# Recognizing a mixed surface on acireductone dioxygenase

A site that mixes nonpolar side chains with charges of both signs asks a binder to cover the oily groups without leaving the polar ones short of partners. Acireductone dioxygenase from Pseudomonadaceae poses this problem to a 78-residue minibinder. All structures and outcomes here are computed rather than measured, with each effect reflecting how a structure prediction model rates the interface.

Target sequence: MPLLAIYPRDRLMFPDKVLTHAEDIQRHLADFGVGLHCLPAPRLSESAAPEGFLDLLVDEPAVATLRYAEIFHHAAPPAYAEQSDADAQPVHQHPESTARWLLKGTGSFCLFAADGLYYLECRPGDLLLLPAGMPHAFLPRVGQPGCVLRLAAKADDLTSLASPDCSLQGFQPLD

Starting binder: GQIFDLEIDGVPLTIRVDRKVNDKGDYFDVYVESDDDNVDVTVIAFEHNGRLALLIRLVDKDTGKPVPAQLKAPLENN

The predicted pose of the binder on its target:
């Protein structure tokens, strides 16, 4: 089950709220145009071609126009608090809508809305819809390698644009 | 509910956590008592990785400044 922690913009060390029910999470994310669909974990090998994963989404109208896909593999980040700014994921955005489908492992998305930082823990099967211009970062879970299917209408839509007004400085994730 | 007697930065706390059910599923009611009248305590309880988790924030009433949260651990309900 996904989890959402909401941090006020001026205090990234302690959340105001932690939500653990999918309906509540979906409502809060919808306020700034982010969609979440909790699908069954996909049963394909992570070495499968991205097209095989797209075929599993044929009945998902939310991603019907996102026909380009690529697989992003991530290593397990170390547990050290000394993971420096060099290991921190930069906050970025995309010029068009994109999606993320958790294939293996767990990871979290930091979403920067006007009122604060939305920290969303995702599990395999979770499908996240990001509107154009949504500032975000992906934080893999410590000790867990995995992979994420990245979806867009075309490959150029996955090009990262910097989000210089958004920073994870001082942020303390839940684990 | 389950009762936790804790000490954080010299502040003794008693925290009672009751698991309840509504139409959306399980939720937690949290009751906090402290022997230190100079500290405001906030506790958020939730299920994380199949375990009860507590986030605890202390604020010194005299300075208005936070004392950093000291306890973030998975807890087993027994």
């Amino acid at each position: 089950m996904p989890l959402l922690a909401i941090y006020p913009r001026d205090r990234l060390m302690f959340p105001d709220k932690v939500l653990t029910h999918a309906e509540d999470i979906q409502r809060h994310l919808a306020d700034f145009g982010v969609g979440l669909h909790c699908l069954p974990a996909p049963r394909l090998s992570e070495s499968a071609a991205p097209e095989g994963f797209l075929d599993l989404l044929v009945d998902e109208p939310a991603v019907a126009t996102l026909r380009y896909a690529e697989i992003f593999h991530h290593a397990a980040p170390p547990a050290y608090a000394e993971q420096s700014d060099a290991d921190a994921q930069p906050v970025h955005q995309h010029p068009e809508s994109t999606a993320r489908w958790l294939l293996k492992g767990t990871g979290s998305f930091c979403l920067f809305a006007a009122d604060g930082l939305y920290y969303l823990e995702c599990r395999p099967g979770d499908l996240l819809l990001l509107p154009a211009g949504m500032p975000h970062a992906f934080l893999p879970r410590v000790g867990q390698p995995g992979c994420v299917l990245r979806l867009a209408a075309k490959a150029d839509d996955l090009t990262s644009l910097a989000s210089p007004d958004c920073s994870l400085q001082g942020f303390q994730p839940l684990d | 509910g389950q009762i936790f007697d804790l000490e954080i930065d010299g502040v003794p706390l008693t925290i009672r956590v009751d698991r309840k059910v509504n139409d959306k599923g399980d939720y937690f009611d949290v009751y906090v008592e402290s022997d230190d009248d100079n500290v405001d305590v906030t506790v958020i309880a939730f299920e994380h990785n199949g375990r009860l988790a507590l986030l605890i924030r202390l604020v010194d009433k005299d300075t208005g400044k936070p004392v950093p949260a000291q306890l973030k651990a998975p807890l087993e309900n027994n």

At the outset, binder residues Ile44, Phe46 and Leu55 together cover the target's Leu3, Phe14, Pro15, Val18 and Leu174. The backbones of binder Lys24 and Asp26 hydrogen-bond to target His21, and binder His48 hydrogen-bonds to target Glu121. Each trial is compared with the current lead, initially this design.

## Trial 1: Q70R

Predicted affinity is much higher with Q70R, which is carried forward. Gln70, on the binder's sixth strand, has no stable target contact. Arginine lies against target Leu174, hydrogen-bonds to its backbone and forms a salt bridge with Asp175. Its length and positive charge appear well suited to this acidic end of the target chain.

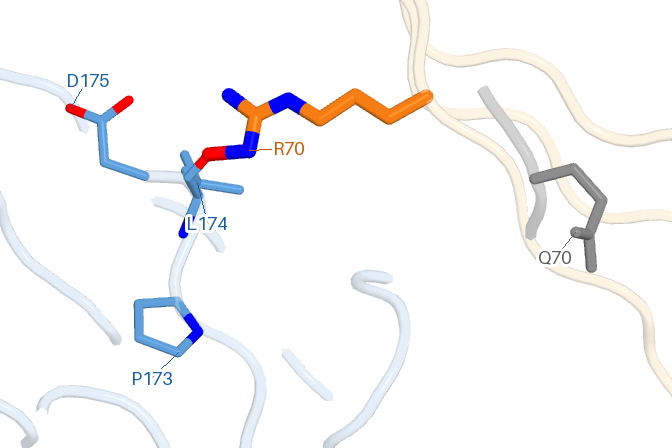
Q70R near target Pro173, Leu174 and Asp175, with the old binder overlaid on the new pose, the old side chain gray, the new one orange and target residues blue. Throughout, dashed lines are the polar contacts of just the one model drawn; the text goes by what most predictions agree on, which may be fewer bonds.

## Trial 2: R57F

R57F is predicted to diminish binding sharply. Arg57, on the fifth strand, contacts target Phe14 but sits near the like charge of target Arg11. Phenylalanine removes that apparent conflict and still meets Phe14, yet packing is lost between binder Ile44 and Phe14, and between binder Lys24 and target Asp24. The rigid ring may unsettle its neighbors.

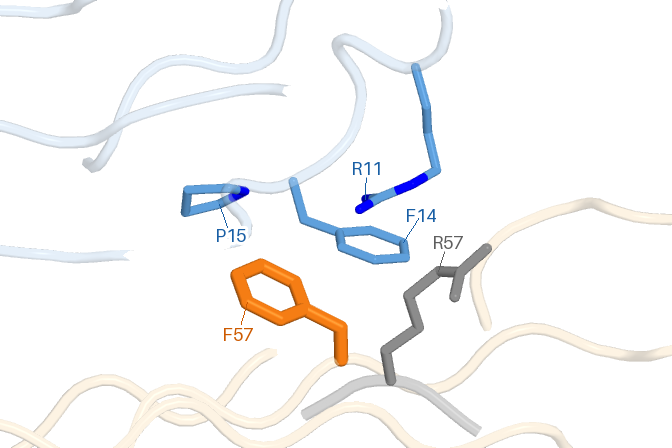
R57F with target Arg11, Phe14 and Pro15.

## Trial 3: Y27W

Y27W is predicted to be neutral, and the current lead stands. Neither ring at this third-strand position holds a lasting target contact. Binder Lys24 loses its packing and salt bridge with target Asp24, suggesting that this pairing contributes little.

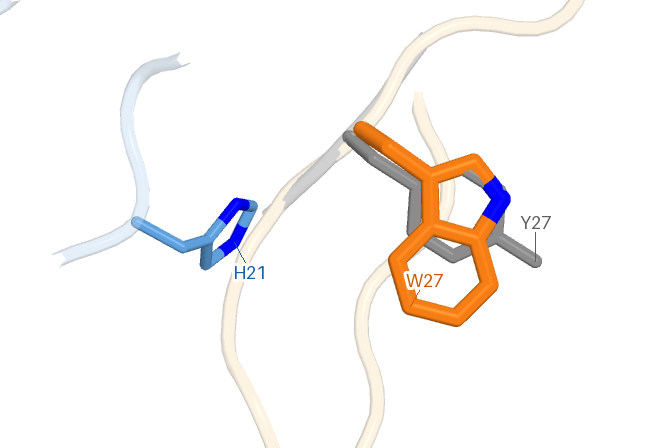
Y27W with target His21.

## Trial 4: I56Q

I56Q is expected to reduce affinity greatly. Both residues only graze target Phe14, so direct contacts offer little explanation, although binder Arg70 loses its hydrogen bond to the target's Leu174 backbone. Branched, nonpolar isoleucine may support the fifth strand in a way that polar glutamine cannot.

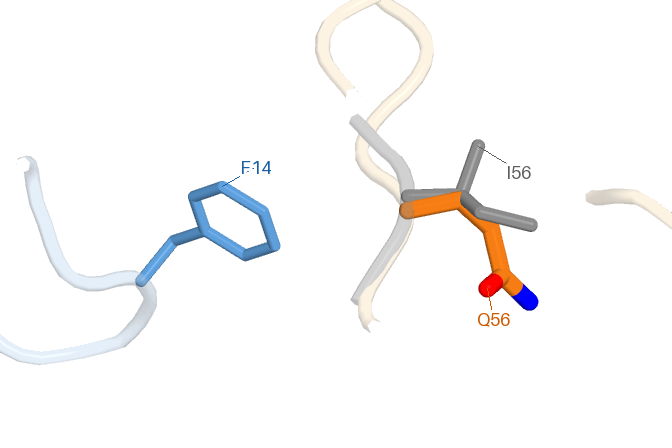
I56Q with target Phe14.

## Trial 5: E47R/P66E

Together, E47R/P66E are predicted to boost binding, and both enter the current lead. Position 47, on the fourth strand, stays marginally in touch with target Leu3 and Thr20. On the sixth strand, Glu66 brushes target Arg11 and Met13, where proline has no steady partner. Binder Lys24 loses its packing with target Asp24. These faint contacts do not explain the gain, and neither replacement can be credited alone.

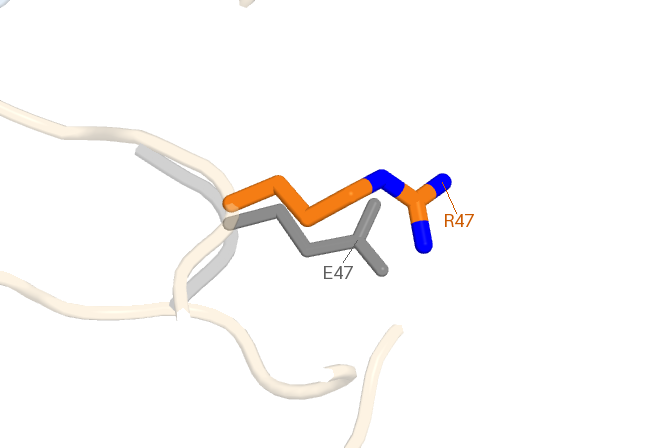
E47R, with no target residue close enough to be drawn.

## Trial 6: N49S

With N49S, predicted affinity is essentially unchanged, and asparagine stays. The shorter serine gives up this binder loop's hydrogen bond to target Asp175. Meanwhile, binder Lys24 gains a salt bridge with target Glu23, and binder Tyr27 meets target His21. The lost bond is probably either minor or offset.

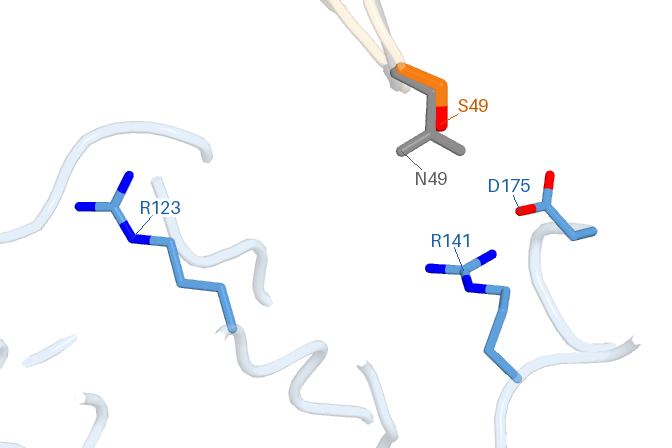
N49S with target Arg123, Arg141 and Asp175.

## Trial 7: R57P

R57P is predicted to be deleterious. Proline keeps the contact with target Phe14 but not arginine's packing against Arg11, and binder Ile44 parts from Phe14 and Pro15. New contacts, from binder Tyr27 to His21, Glu66 to Arg11 and Pro68 to Phe14, evidently fail to compensate. Proline lacks a backbone NH and may also distort the strand.

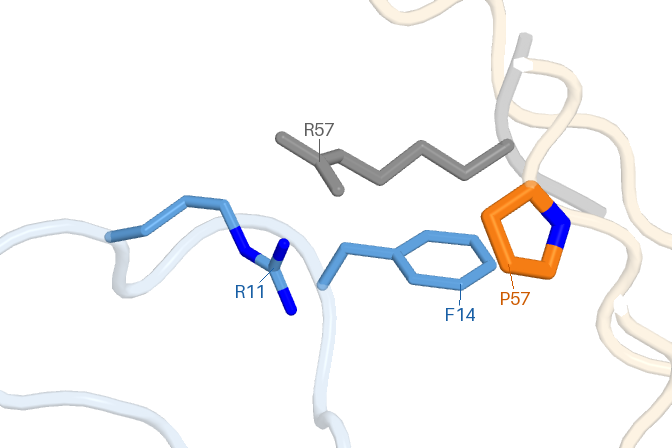
R57P with target Arg11 and Phe14.

## Trial 8: P68Y

P68Y is expected to enhance affinity and joins the current lead. Pro68, on the sixth strand, makes no persistent target contact, whereas tyrosine rests against target Met13 and Phe14. A broad aromatic ring plausibly suits these sulfur-bearing and aromatic neighbors. Binder Arg70 also gains a hydrogen bond to the backbone of target Gln172.

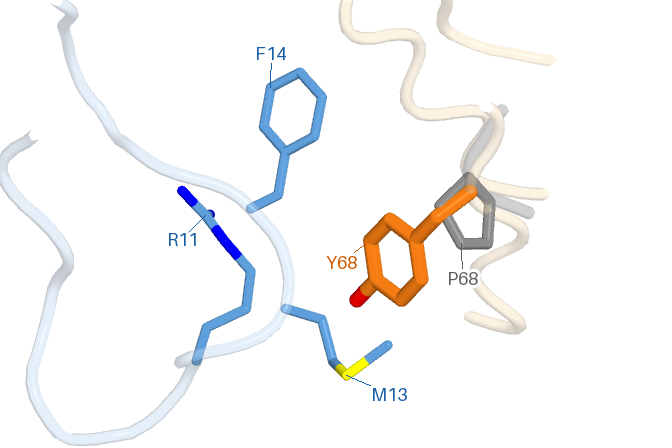
P68Y with target Arg11, Met13 and Phe14.

## Trial 9: R57L

Predicted affinity is lower with R57L. Leucine touches target Phe14 but loses the packing against Arg11. Like phenylalanine and proline, it removes the like-charge pairing without benefit. Arginine's long, flexible chain may fit this spot well enough to outweigh any repulsion.

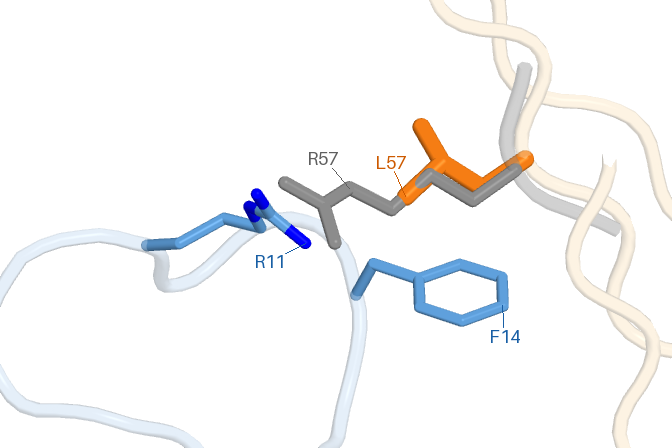
R57L with target Arg11 and Phe14.

## Trial 10: K72D

The charge reversal K72D leaves predicted affinity about the same and is not retained. Lys72, on the sixth strand, only skims target Leu174, and aspartate has no steady contact. Binder Arg70 trades backbone hydrogen bonds to target Gln172 and Pro173 for one to Leu174, suggesting that these arrangements serve similarly.

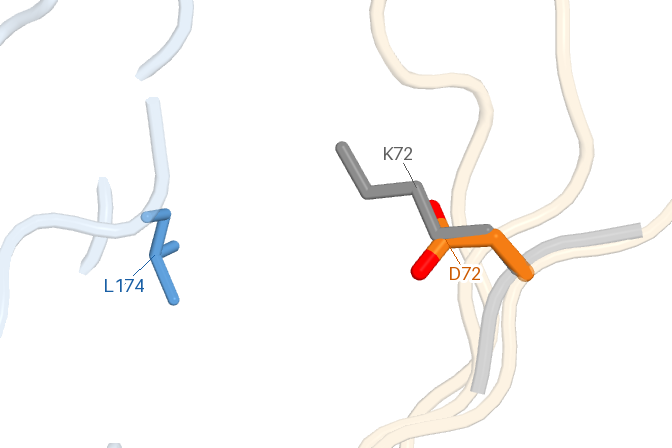
K72D with target Leu174.

## Trial 11: F46M

F46M is predicted to diminish binding. From the fourth strand, Phe46 spans target Leu3, Val18 and Leu174, while methionine keeps only Val18. Nonpolar character alone seems insufficient, since a narrow chain covers less of this patch than a flat ring.

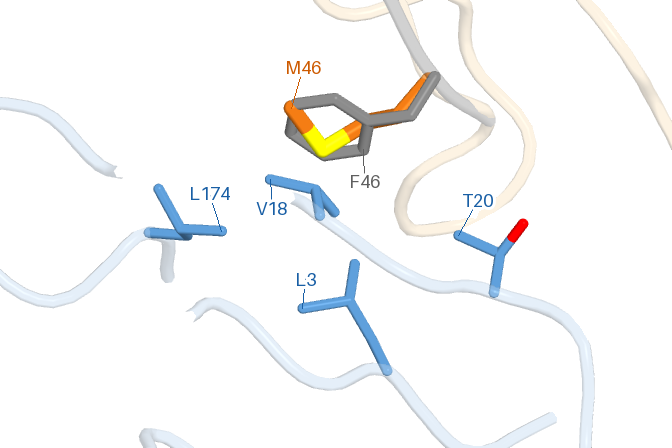
F46M with target Leu3, Val18, Thr20 and Leu174.

## Trial 12: I56V

I56V has no appreciable effect on predicted affinity, so isoleucine remains. Valine makes the same glancing contact with target Phe14. Set beside the glutamine result, this suggests that a branched, nonpolar side chain matters here more than its exact size.

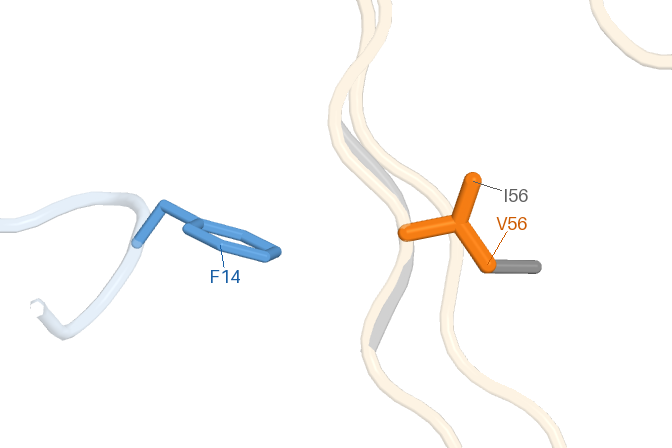
I56V with target Phe14.

## Trial 13: L55P

L55P is expected to reduce affinity. Leu55, on the fifth strand, reaches target Phe14, Pro15 and Leu174, but proline retains only Phe14. The loss probably reflects reduced nonpolar coverage, perhaps compounded by backbone strain.

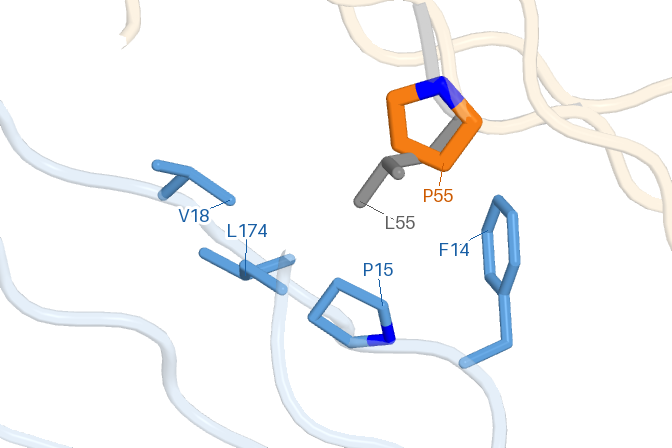
L55P with target Phe14, Pro15, Val18 and Leu174.

## Trial 14: F46R

Predicted affinity is far lower with F46R. The contacts with target Leu3, Val18 and Leu174 vanish, arginine finds no stable partner, and the binder adopts a different pose. A charge is costly to bury among these side chains, which may explain why arginine fares worse than methionine.

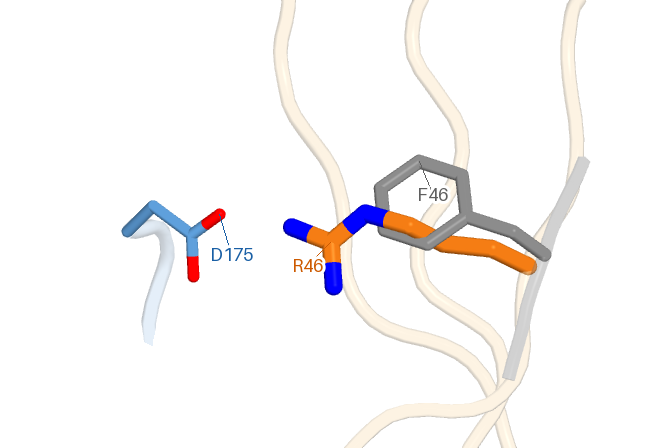
F46R with target Asp175, the old binder overlaid on the new pose.

## Trial 15: H48K/Y68M

The pair H48K/Y68M is predicted to be deleterious. On the fourth strand, His48 nestles among target Leu3, Glu121, Leu174 and Asp175 and hydrogen-bonds to Glu121. Lysine makes a salt bridge with Glu121 and a hydrogen bond to the Asp175 backbone, but no longer lies snugly against Glu121 or Leu174. Met68, like tyrosine, contacts target Met13 and Phe14.

Elsewhere, binder Arg70 gains a salt bridge with Asp175, while binder Lys24 and Thr42 lose packing against target His21 and Phe14, respectively. Lost packing may outweigh the new salt bridges, but neither replacement can be singled out.

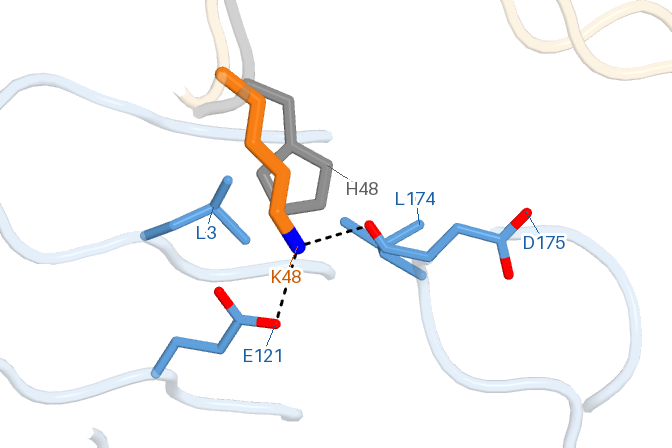
H48K with target Leu3, Glu121, Leu174 and Asp175.

## Trial 16: Y68R

Y68R is predicted to diminish binding. Tyrosine's contacts with target Met13 and Phe14 disappear, and the binder settles in another pose, with arginine merely brushing target Thr20. A charged group seems a poor substitute for the ring against these nonpolar residues.

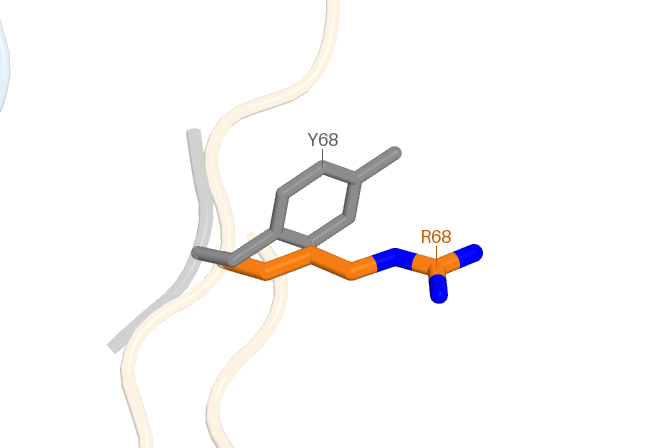
Y68R with the old binder overlaid on the new pose and no target residue close enough to be drawn.

## The resulting design

The best design overall comes from trial 8 and carries E47R/P66E/P68Y/Q70R. Its predicted affinity is much higher than that of the starting binder, and its interface is modelled with confidence.

Final binder: GQIFDLEIDGVPLTIRVDRKVNDKGDYFDVYVESDDDNVDVTVIAFRHNGRLALLIRLVDKDTGKEVYARLKAPLENN

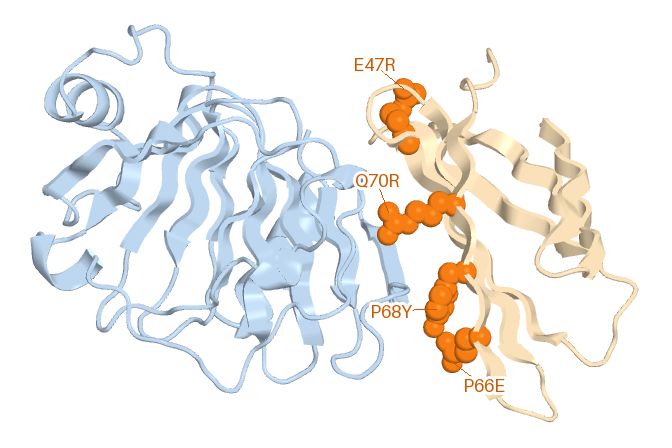
The whole final complex, with the target pale blue, the binder pale orange and side chains that differ from the start as orange spheres.

## What this target wants from a binder

The predictions favor broad nonpolar coverage: an aromatic ring at binder position 46 over target Leu3, Val18 and Leu174, leucine at 55 against Phe14, Pro15 and Leu174, and tyrosine at 68 against Met13 and Phe14. Binder Thr42 and Ile44 extend this surface, and the backbones of Lys24 and Asp26 bond to target His21, although none of these positions is varied.

Around that center, the predictions favor arginine at 70, reaching the backbone of the target's terminal loop, and arginine at 57, despite the nearby target Arg11. His48 fits beside target Glu121, though its contribution is not isolated. Position 56 appears to need a branched, nonpolar residue, while 27, 49 and 72 tolerate the replacements tried.

The changes to avoid, on these predictions, are a positive charge at 46 or 68, a slimmer side chain at 46, proline at 55, glutamine at 56, and nonpolar substitutes at 57. Removing a like charge or adding a salt bridge does not by itself ensure higher predicted affinity, especially when packing is lost along the way.